Scientist: Which surface of the target does this nanobody cover?

Colleague: A patch of helices and loop on an XRE family transcriptional regulator from Pseudomonadota, mixing hydrophobic side chains with charges of both signs. The structures and outcomes here are all model predictions, untested by experiment.

Scientist: The target sequence is: MSDDHIFRKRIECKLELDHVSKETGISAKLIRAIEKADKKPFSSVLSYKMTERKLDSYYAIKLNVSHKKNTIPSFLRSKIGSQ

The starting nanobody is: QVQLVESGGGLVQAGGSLRLSCAVSGRILSVSGMGWFRQAPGKEREFVATISGSGGTTLYADSVKGRFTISRDTAKNMVFLQMNSLKIEDTALYYCAVDLYFDSSSSPKEDEYDYWGQGTQVTVSS

Here is the predicted structure of the unmutated complex.
């Protein structure tokens, strides 16, 4: 597993996949694929990267709102010993 | 790392009840799907019930519908299976499992589940 940062952001925000799907308009299938770093369901590498970028932007907004309510523990922002 | 520990199994007479518990440890999982599966001797492991992270979506195998209830305590990161009107055919090793990527369109298949407990034995006698 090479890159799971989208998955980690969803867990950090404490959001269900269906919730993210509803708010972003991105299908749950494609979000799950992004979270697993699986490019197969995407028509192109560009489509994959644009979807990932949309999710990154979504989580940037969510983390800003979450920061106003709660401090996010540092252990949730990093993985130690795992690559 | 996610670790799952089932408890509450035992010997019970047909028509009786048991409540299984699954304690989930690790960094995450309050938003992950949770499921119960069971495996009788000489049979393949089969789906029993699943519940969404929020608890708003549940699904049951036809064989347990109306008798079993899955629930969760999100604050304690625990999942429960209330088993009523138990039958001899409910005898099995019951497993708790986590689907990290659960959504309402997910299939109730064991290959969708990422982490598994060791199981708790339920034995129903006549």
């Amino acid at each position: 597993m090479s890159d799971d940062h989208i998955f980690r952001k969803r867990i950090e925000c404490k959001l269900e996949l269906d919730h993210v799907s509803k708010e972003t308009g991105i299908s749950a299938k494609l979000i799950r694929a992004i979270e697993k770093a699986d490019k197969k369901p995407f028509s192109s590498v560009l489509s994959y990267k644009m979807t990932e970028r949309k999710l990154d932007s979504y989580y940037a907004i969510k983390l800003n709102v979450s920061h106003k309510k709660n401090t996010i523990p540092s252990f949730l922002r990093s993985k130690i010993g795992s690559q | 790392q996610v670790q799952l520990v089932e408890s509450g199994g035992g010997l019970v007479q047909a028509g009786g009840s048991l409540r299984l518990s699954c304690a989930v440890s690790g960094r995450i999982l309050s938003v992950s799907g949770m499921g119960w599966f069971r495996q009788a001797p000489g049979k393949e492991r089969e789906f029993v019930a699943t519940i969404s992270g929020s608890g708003g979506t549940t699904l049951y195998a036809d064989s347990v519908k109306g008798r079993f209830t899955i629930s969760r305590d999100t604050a304690k990161n625990m999942v429960f299976l209330q088993m009523n009107s138990l039958k001899i055919e409910d005898t099995a090793l019951y497993y708790c499992a986590v689907d990290l990527y659960f959504d309402s369109s997910s299939s109730p298949k064991e290959d969708e589940y990422d982490y598994w407990g060791q199981g708790t034995q339920v034995t129903v006698s006549s």

How do they meet?

Colleague: Numbering each chain sequentially, without an antibody scheme, CDR1 lies against the target's I11 and its loop of K14, L15 and E16. CDR2 hydrogen-bonds to E16, while CDR3 covers F7, R10, L17, D18, A28, R32, E35 and K36.

Scientist: Take the nanobody swaps V31N+L100A+S104I. V31 rests on the target's K14, L15 and E16, L100 contacts F7 and R10, and S104 hydrogen-bonds to D18. What happens?

Colleague: Computed binding goes down sharply, and no reliable pose emerges. Two hydrophobic side chains and a hydroxyl are lost together, so the blame cannot be divided.

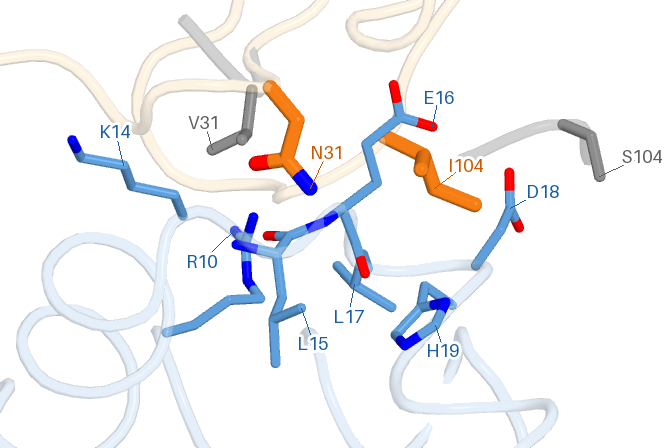
S104I and V31N overlaid on the starting pose near target R10, K14, E16 and D18, with old side chains gray, new ones orange and target residues blue. Only one of the repeated predictions is pictured each time, with dashes for its possible hydrogen bonds; the description keeps to bonds found in a majority of the models.

Scientist: What about R27W+S104I+E112W? Besides the S104 bonds to target D18, R27 grazes the target's F75 and E112 its R32.

Colleague: That mutant ranks far lower, with no dependable placement. It shares S104I with the previous one, but two bulky tryptophans could also be responsible.

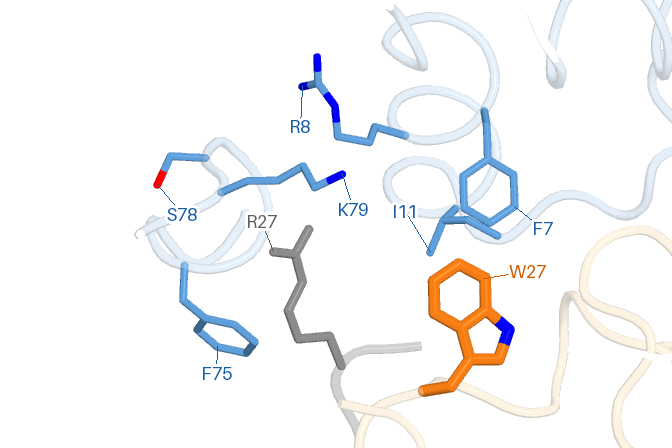
R27W overlaid on the starting pose near target F7, I11 and F75.

Scientist: And S52G? That CDR2 serine only brushes target E16.

Colleague: It is predicted to weaken binding, and the pose becomes uncertain. So faint a contact hardly explains this; glycine may loosen the loop that holds E16.

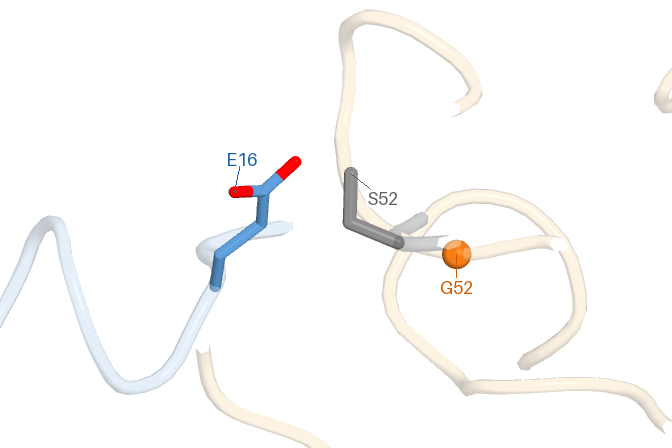
S52G beside target E16.

Scientist: Next is L100Y+Y101F+F102I in CDR3. L100 meets target F7 and R10, Y101 lies against F7, R32, E35 and K36, and F102 skims L17.

Colleague: The calculation strongly disfavors it and finds no convincing pose. Changing three neighbors may reshape the loop, though none is individually implicated.

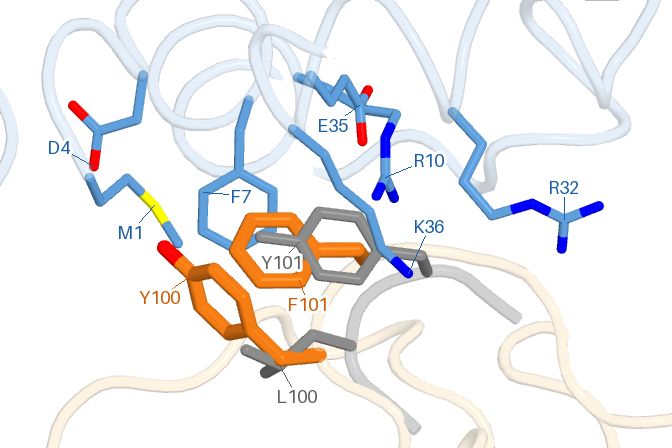
Y101F and L100Y overlaid on the starting pose near target F7, R10, R32 and E35.

Scientist: What does D103V do? The aspartate sits on target L17 and A28 and forms a salt bridge with R32, close to the likewise negative D18.

Colleague: It ranks higher and becomes the current lead. Valine keeps the L17 and A28 contacts. Placing a nonpolar group there and removing repulsion from D18 probably outweighs the lost salt bridge.

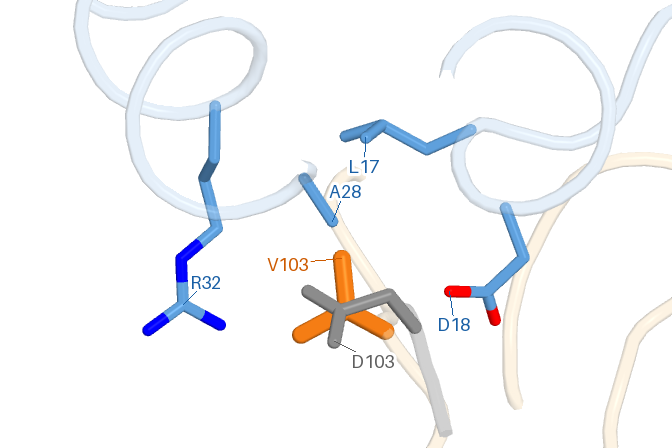
D103V among target L17, D18, A28 and R32.

Scientist: Now V103N, replacing that valine against target L17 and A28?

Colleague: Computed binding drops steeply. Asparagine touches the same residues, and the nanobody's E112 gains packing on target R32, so lost contacts are not the explanation. Burying a polar amide against hydrophobic groups is probably costly.

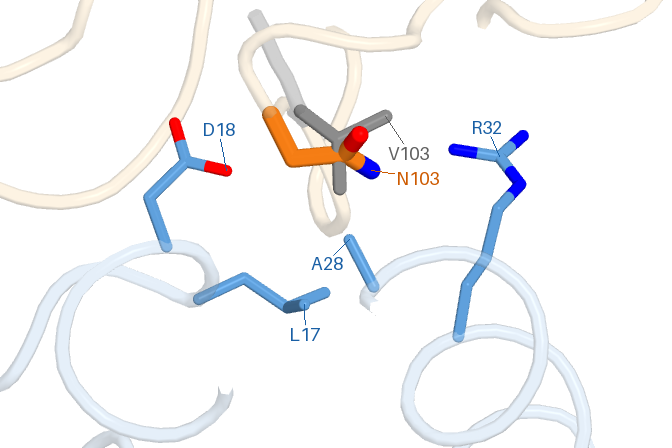
V103N among target L17, D18, A28 and R32.

Scientist: Consider L100R+V103Y+E112R. L100 contacts target F7 and R10, V103 covers L17 and A28, and E112 in the current lead has a salt bridge to R32.

Colleague: This is predicted to impair binding greatly, leaving no trustworthy pose. The new arginines could be repelled by target R10 and R32, and tyrosine may not fit.

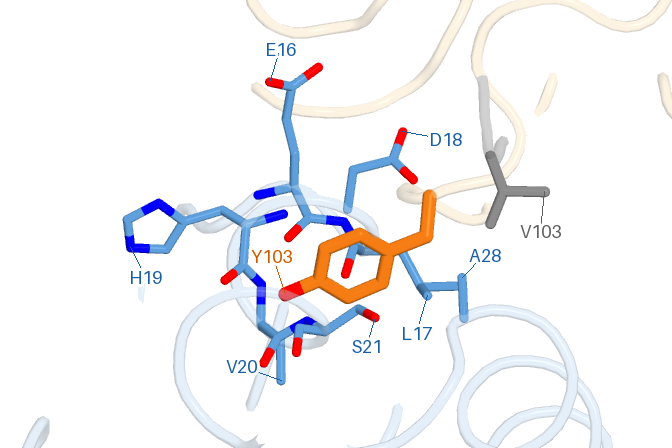
V103Y overlaid on the lead's pose near target L17, D18 and A28.

Scientist: How about S104G alone? The serine bonds to target D18 through both backbone and side chain.

Colleague: It ranks much lower, without a settled pose. Glycine removes the hydroxyl and adds flexibility, suggesting that the serine anchors this stretch of CDR3.

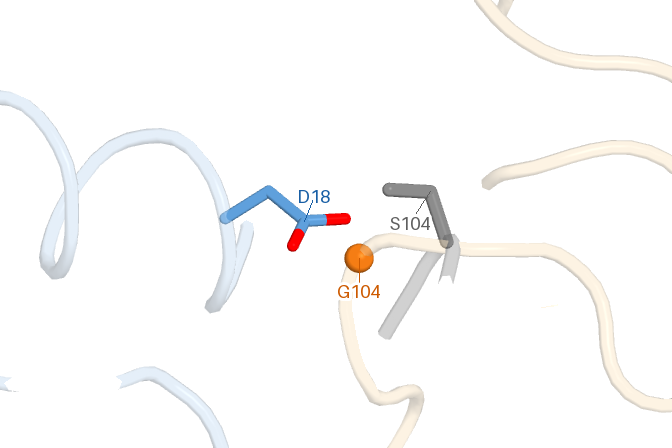
S104G overlaid on the lead's pose beside target D18.

Scientist: And V103R, at the spot facing target L17 and A28?

Colleague: The calculation heavily disfavors it and cannot place the nanobody reliably. Despite the nearby acidic D18, a long, charged side chain seems ill suited to this hydrophobic spot.

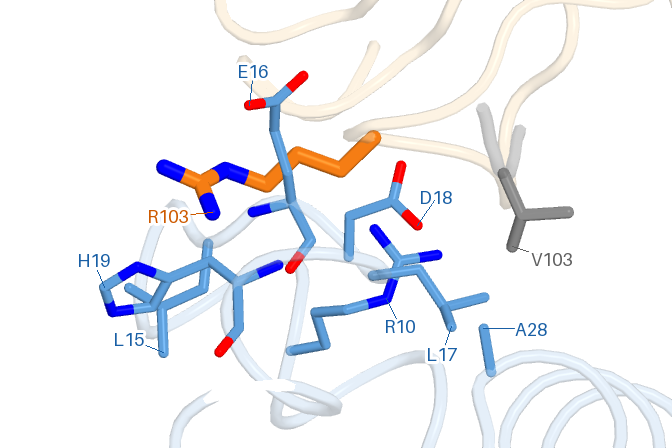
V103R overlaid on the lead's pose near target L17, D18 and A28.

Scientist: Then S54Y+F102Y+E112F. S54 hydrogen-bonds to target E16, F102 lightly touches L17 and D18, and E112 pairs with R32.

Colleague: Computed binding falls a long way, and the arrangement is unresolved. Added bulk or the lost salt bridge could each contribute.

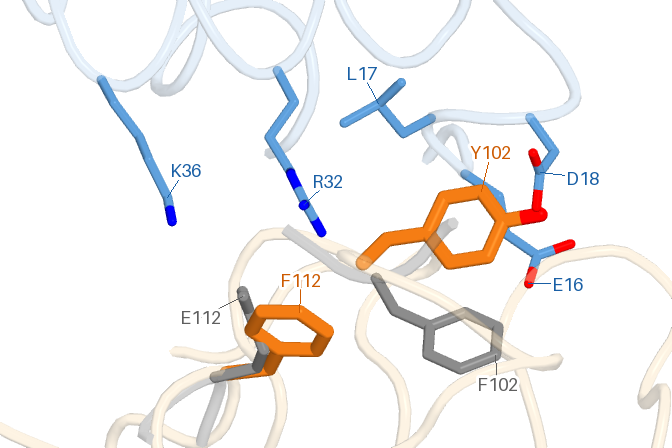
F102Y and E112F overlaid on the lead's pose near target L17, D18 and R32.

Scientist: What about Y101H? The tyrosine lies against target F7, R32, E35 and K36.

Colleague: It is predicted to strengthen binding, and joins V103 in the current lead. Histidine keeps those contacts and adds a hydrogen bond to E35 and a backbone one with R32. The nanobody's E112 also gains a backbone hydrogen bond with R32. The smaller ring probably places its polar atoms better while still packing.

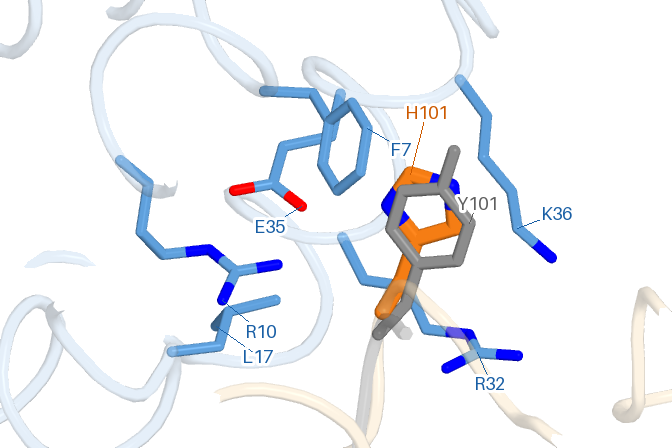
Y101H among target F7, R32, E35 and K36.

Scientist: And E112D? The glutamate has that backbone bond and a salt bridge with target R32.

Colleague: The ranking is essentially unchanged, so the current lead stands. Aspartate retains both interactions and adds packing on R32. Either acid apparently serves.

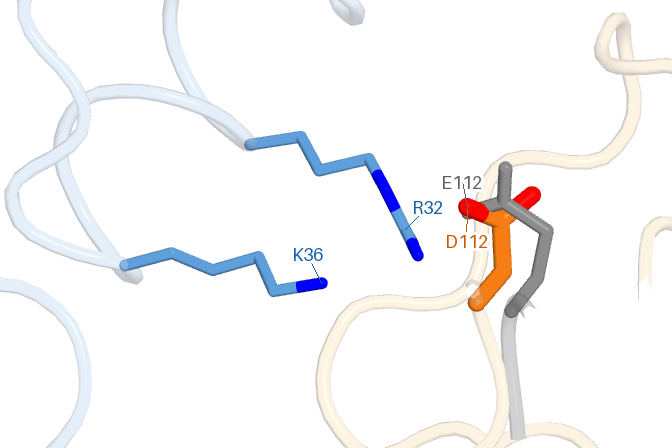
E112D near target R32 and K36.

Scientist: What of S106R, where the serine now just grazes target R32?

Colleague: Computed binding stays about level, and the swap is not kept. Arginine packs against R32 but brings like charges together, and the nanobody's E112 loses its salt bridge. Gains and costs may cancel.

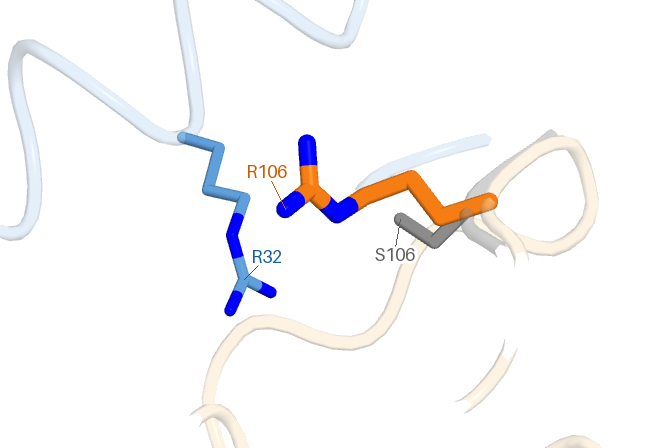
S106R beside target R32.

Scientist: Now S54Q+S106R+E112D together. S54 makes backbone and side-chain hydrogen bonds to target E16, while S106 skims R32 and E112 pairs with it.

Colleague: The calculation favors this mutant, and all three swaps enter the current lead. Q54 keeps the backbone bond to E16 and trades the side-chain bond for packing. R106 and D112 both pack on R32, with D112 holding the salt bridge though losing the backbone bond. That acid may offset the repulsion between the arginines. The two CDR3 swaps are each neutral alone, but S54Q never appears by itself, so the gain could come from it or from the combination.

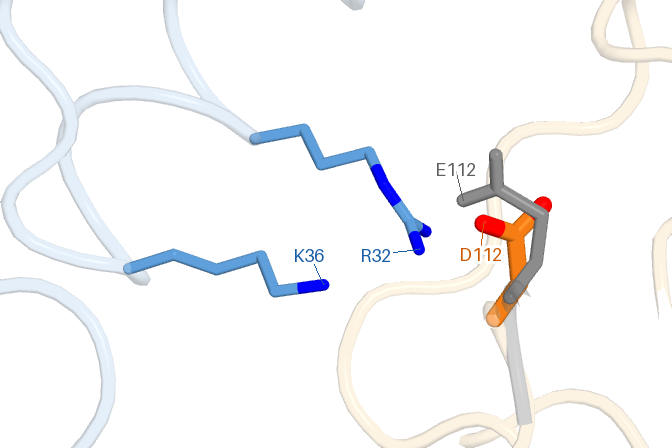
E112D near target R32 and K36.

Scientist: What about V31N alone? The valine now rests on target I11, K14 and L15, with a backbone hydrogen bond to R10.

Colleague: It is predicted to weaken binding severely, and no firm pose remains. An amide probably cannot replace valine against I11, L15 and the hydrocarbon stem of K14.

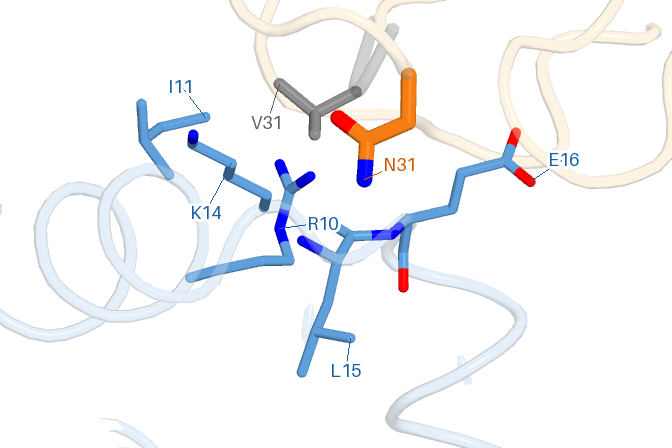
V31N overlaid on the lead's pose near target R10, I11, K14 and L15.

Scientist: Take L100Y+H101K+S104K. L100 contacts target F7 and R10, H101 packs there too against F7 and bonds to R32 and E35, and S104 holds D18.

Colleague: It ranks far lower, with the pose in doubt. Lysines might seem to suit the acidic E35 and D18, but may be too long to reproduce those hydrogen bonds. The tyrosine could also be at fault.

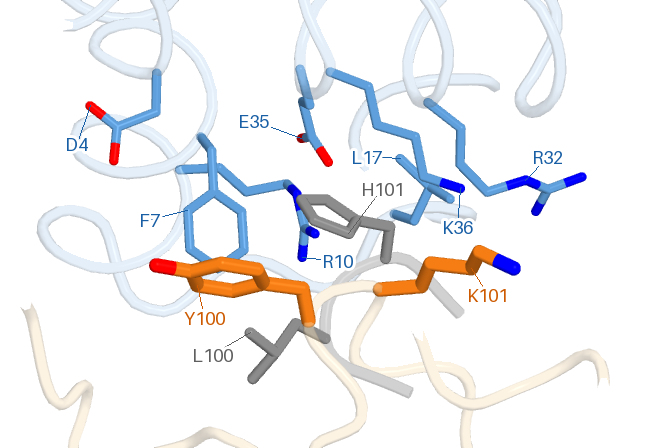
H101K and L100Y near target F7, R10, R32 and E35.

Scientist: And V31P+D99T+F102Y? V31 meets target R10, I11, K14 and L15, D99 has a salt bridge to R32, and F102 brushes L17, D18 and R32.

Colleague: Computed binding goes down substantially, without a credible pose. Proline lacks a backbone NH and threonine cannot form a salt bridge, but the three effects are inseparable.

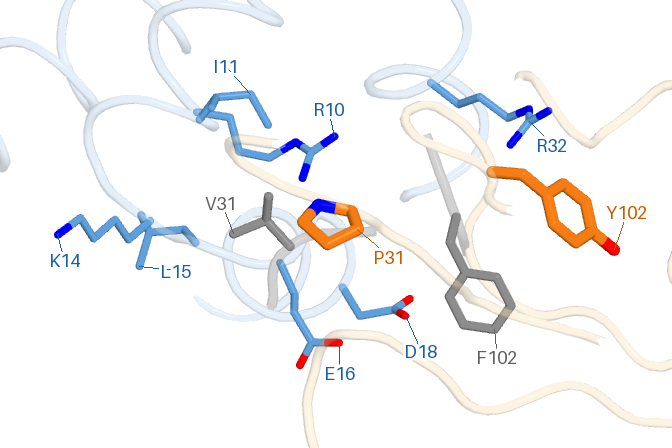
V31P and F102Y overlaid on the lead's pose near target R10, I11, D18 and R32.

Scientist: What about V31N+S104L+R106S? V31 sits on target I11, K14 and L15, S104 bonds to D18, and R106 leans on R32.

Colleague: The calculation strongly disfavors it and gives no secure placement. V31N alone already causes a large predicted loss, so this says little about the other swaps.

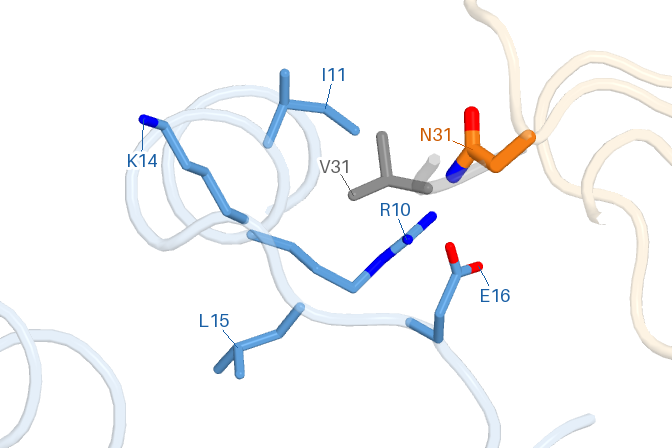
V31N near target R10, I11, K14 and L15.

Scientist: Which design is best overall?

Colleague: The one carrying S54Q+Y101H+D103V+S106R+E112D, which ranks far higher than the start and has a confidently modelled interface. Its sequence is: QVQLVESGGGLVQAGGSLRLSCAVSGRILSVSGMGWFRQAPGKEREFVATISGQGGTTLYADSVKGRFTISRDTAKNMVFLQMNSLKIEDTALYYCAVDLHFVSSRSPKEDDYDYWGQGTQVTVSS

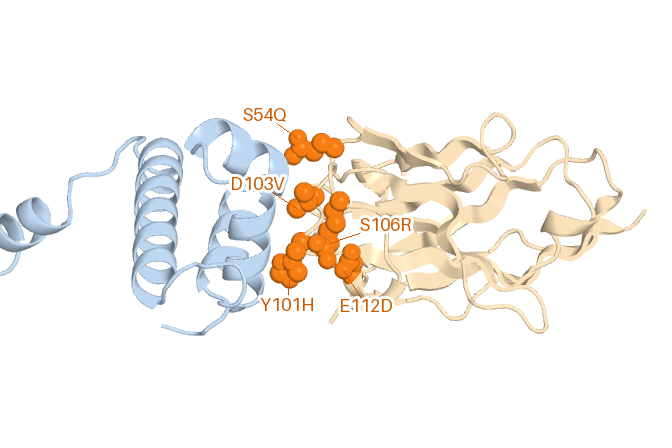
The final complex, with the target pale blue, the nanobody pale orange and side chains that differ from the start as orange spheres.

Scientist: So what does this target want from a binder?

Colleague: The predictions favor compact hydrophobic side chains at two sites: the nanobody's V31 against target I11 and L15, and V103 against L17 and A28. They favor histidine at 101, packing on target F7 while hydrogen-bonding to E35, and serine at 104 for target D18. Around target R32, they favor keeping an acid at 112, where either length serves, and the best design adds D99 and R106 there. L100 also packs on target F7, though it is never changed alone, and the backbone at 53 and 54 holds target E16.

The predictions argue against asparagine at 31 or 103, aspartate or arginine at 103, and glycine at 52 or 104. Above all, they suggest that a salt bridge can be worth giving up when the side chain making it sits on a hydrophobic surface beside a like charge.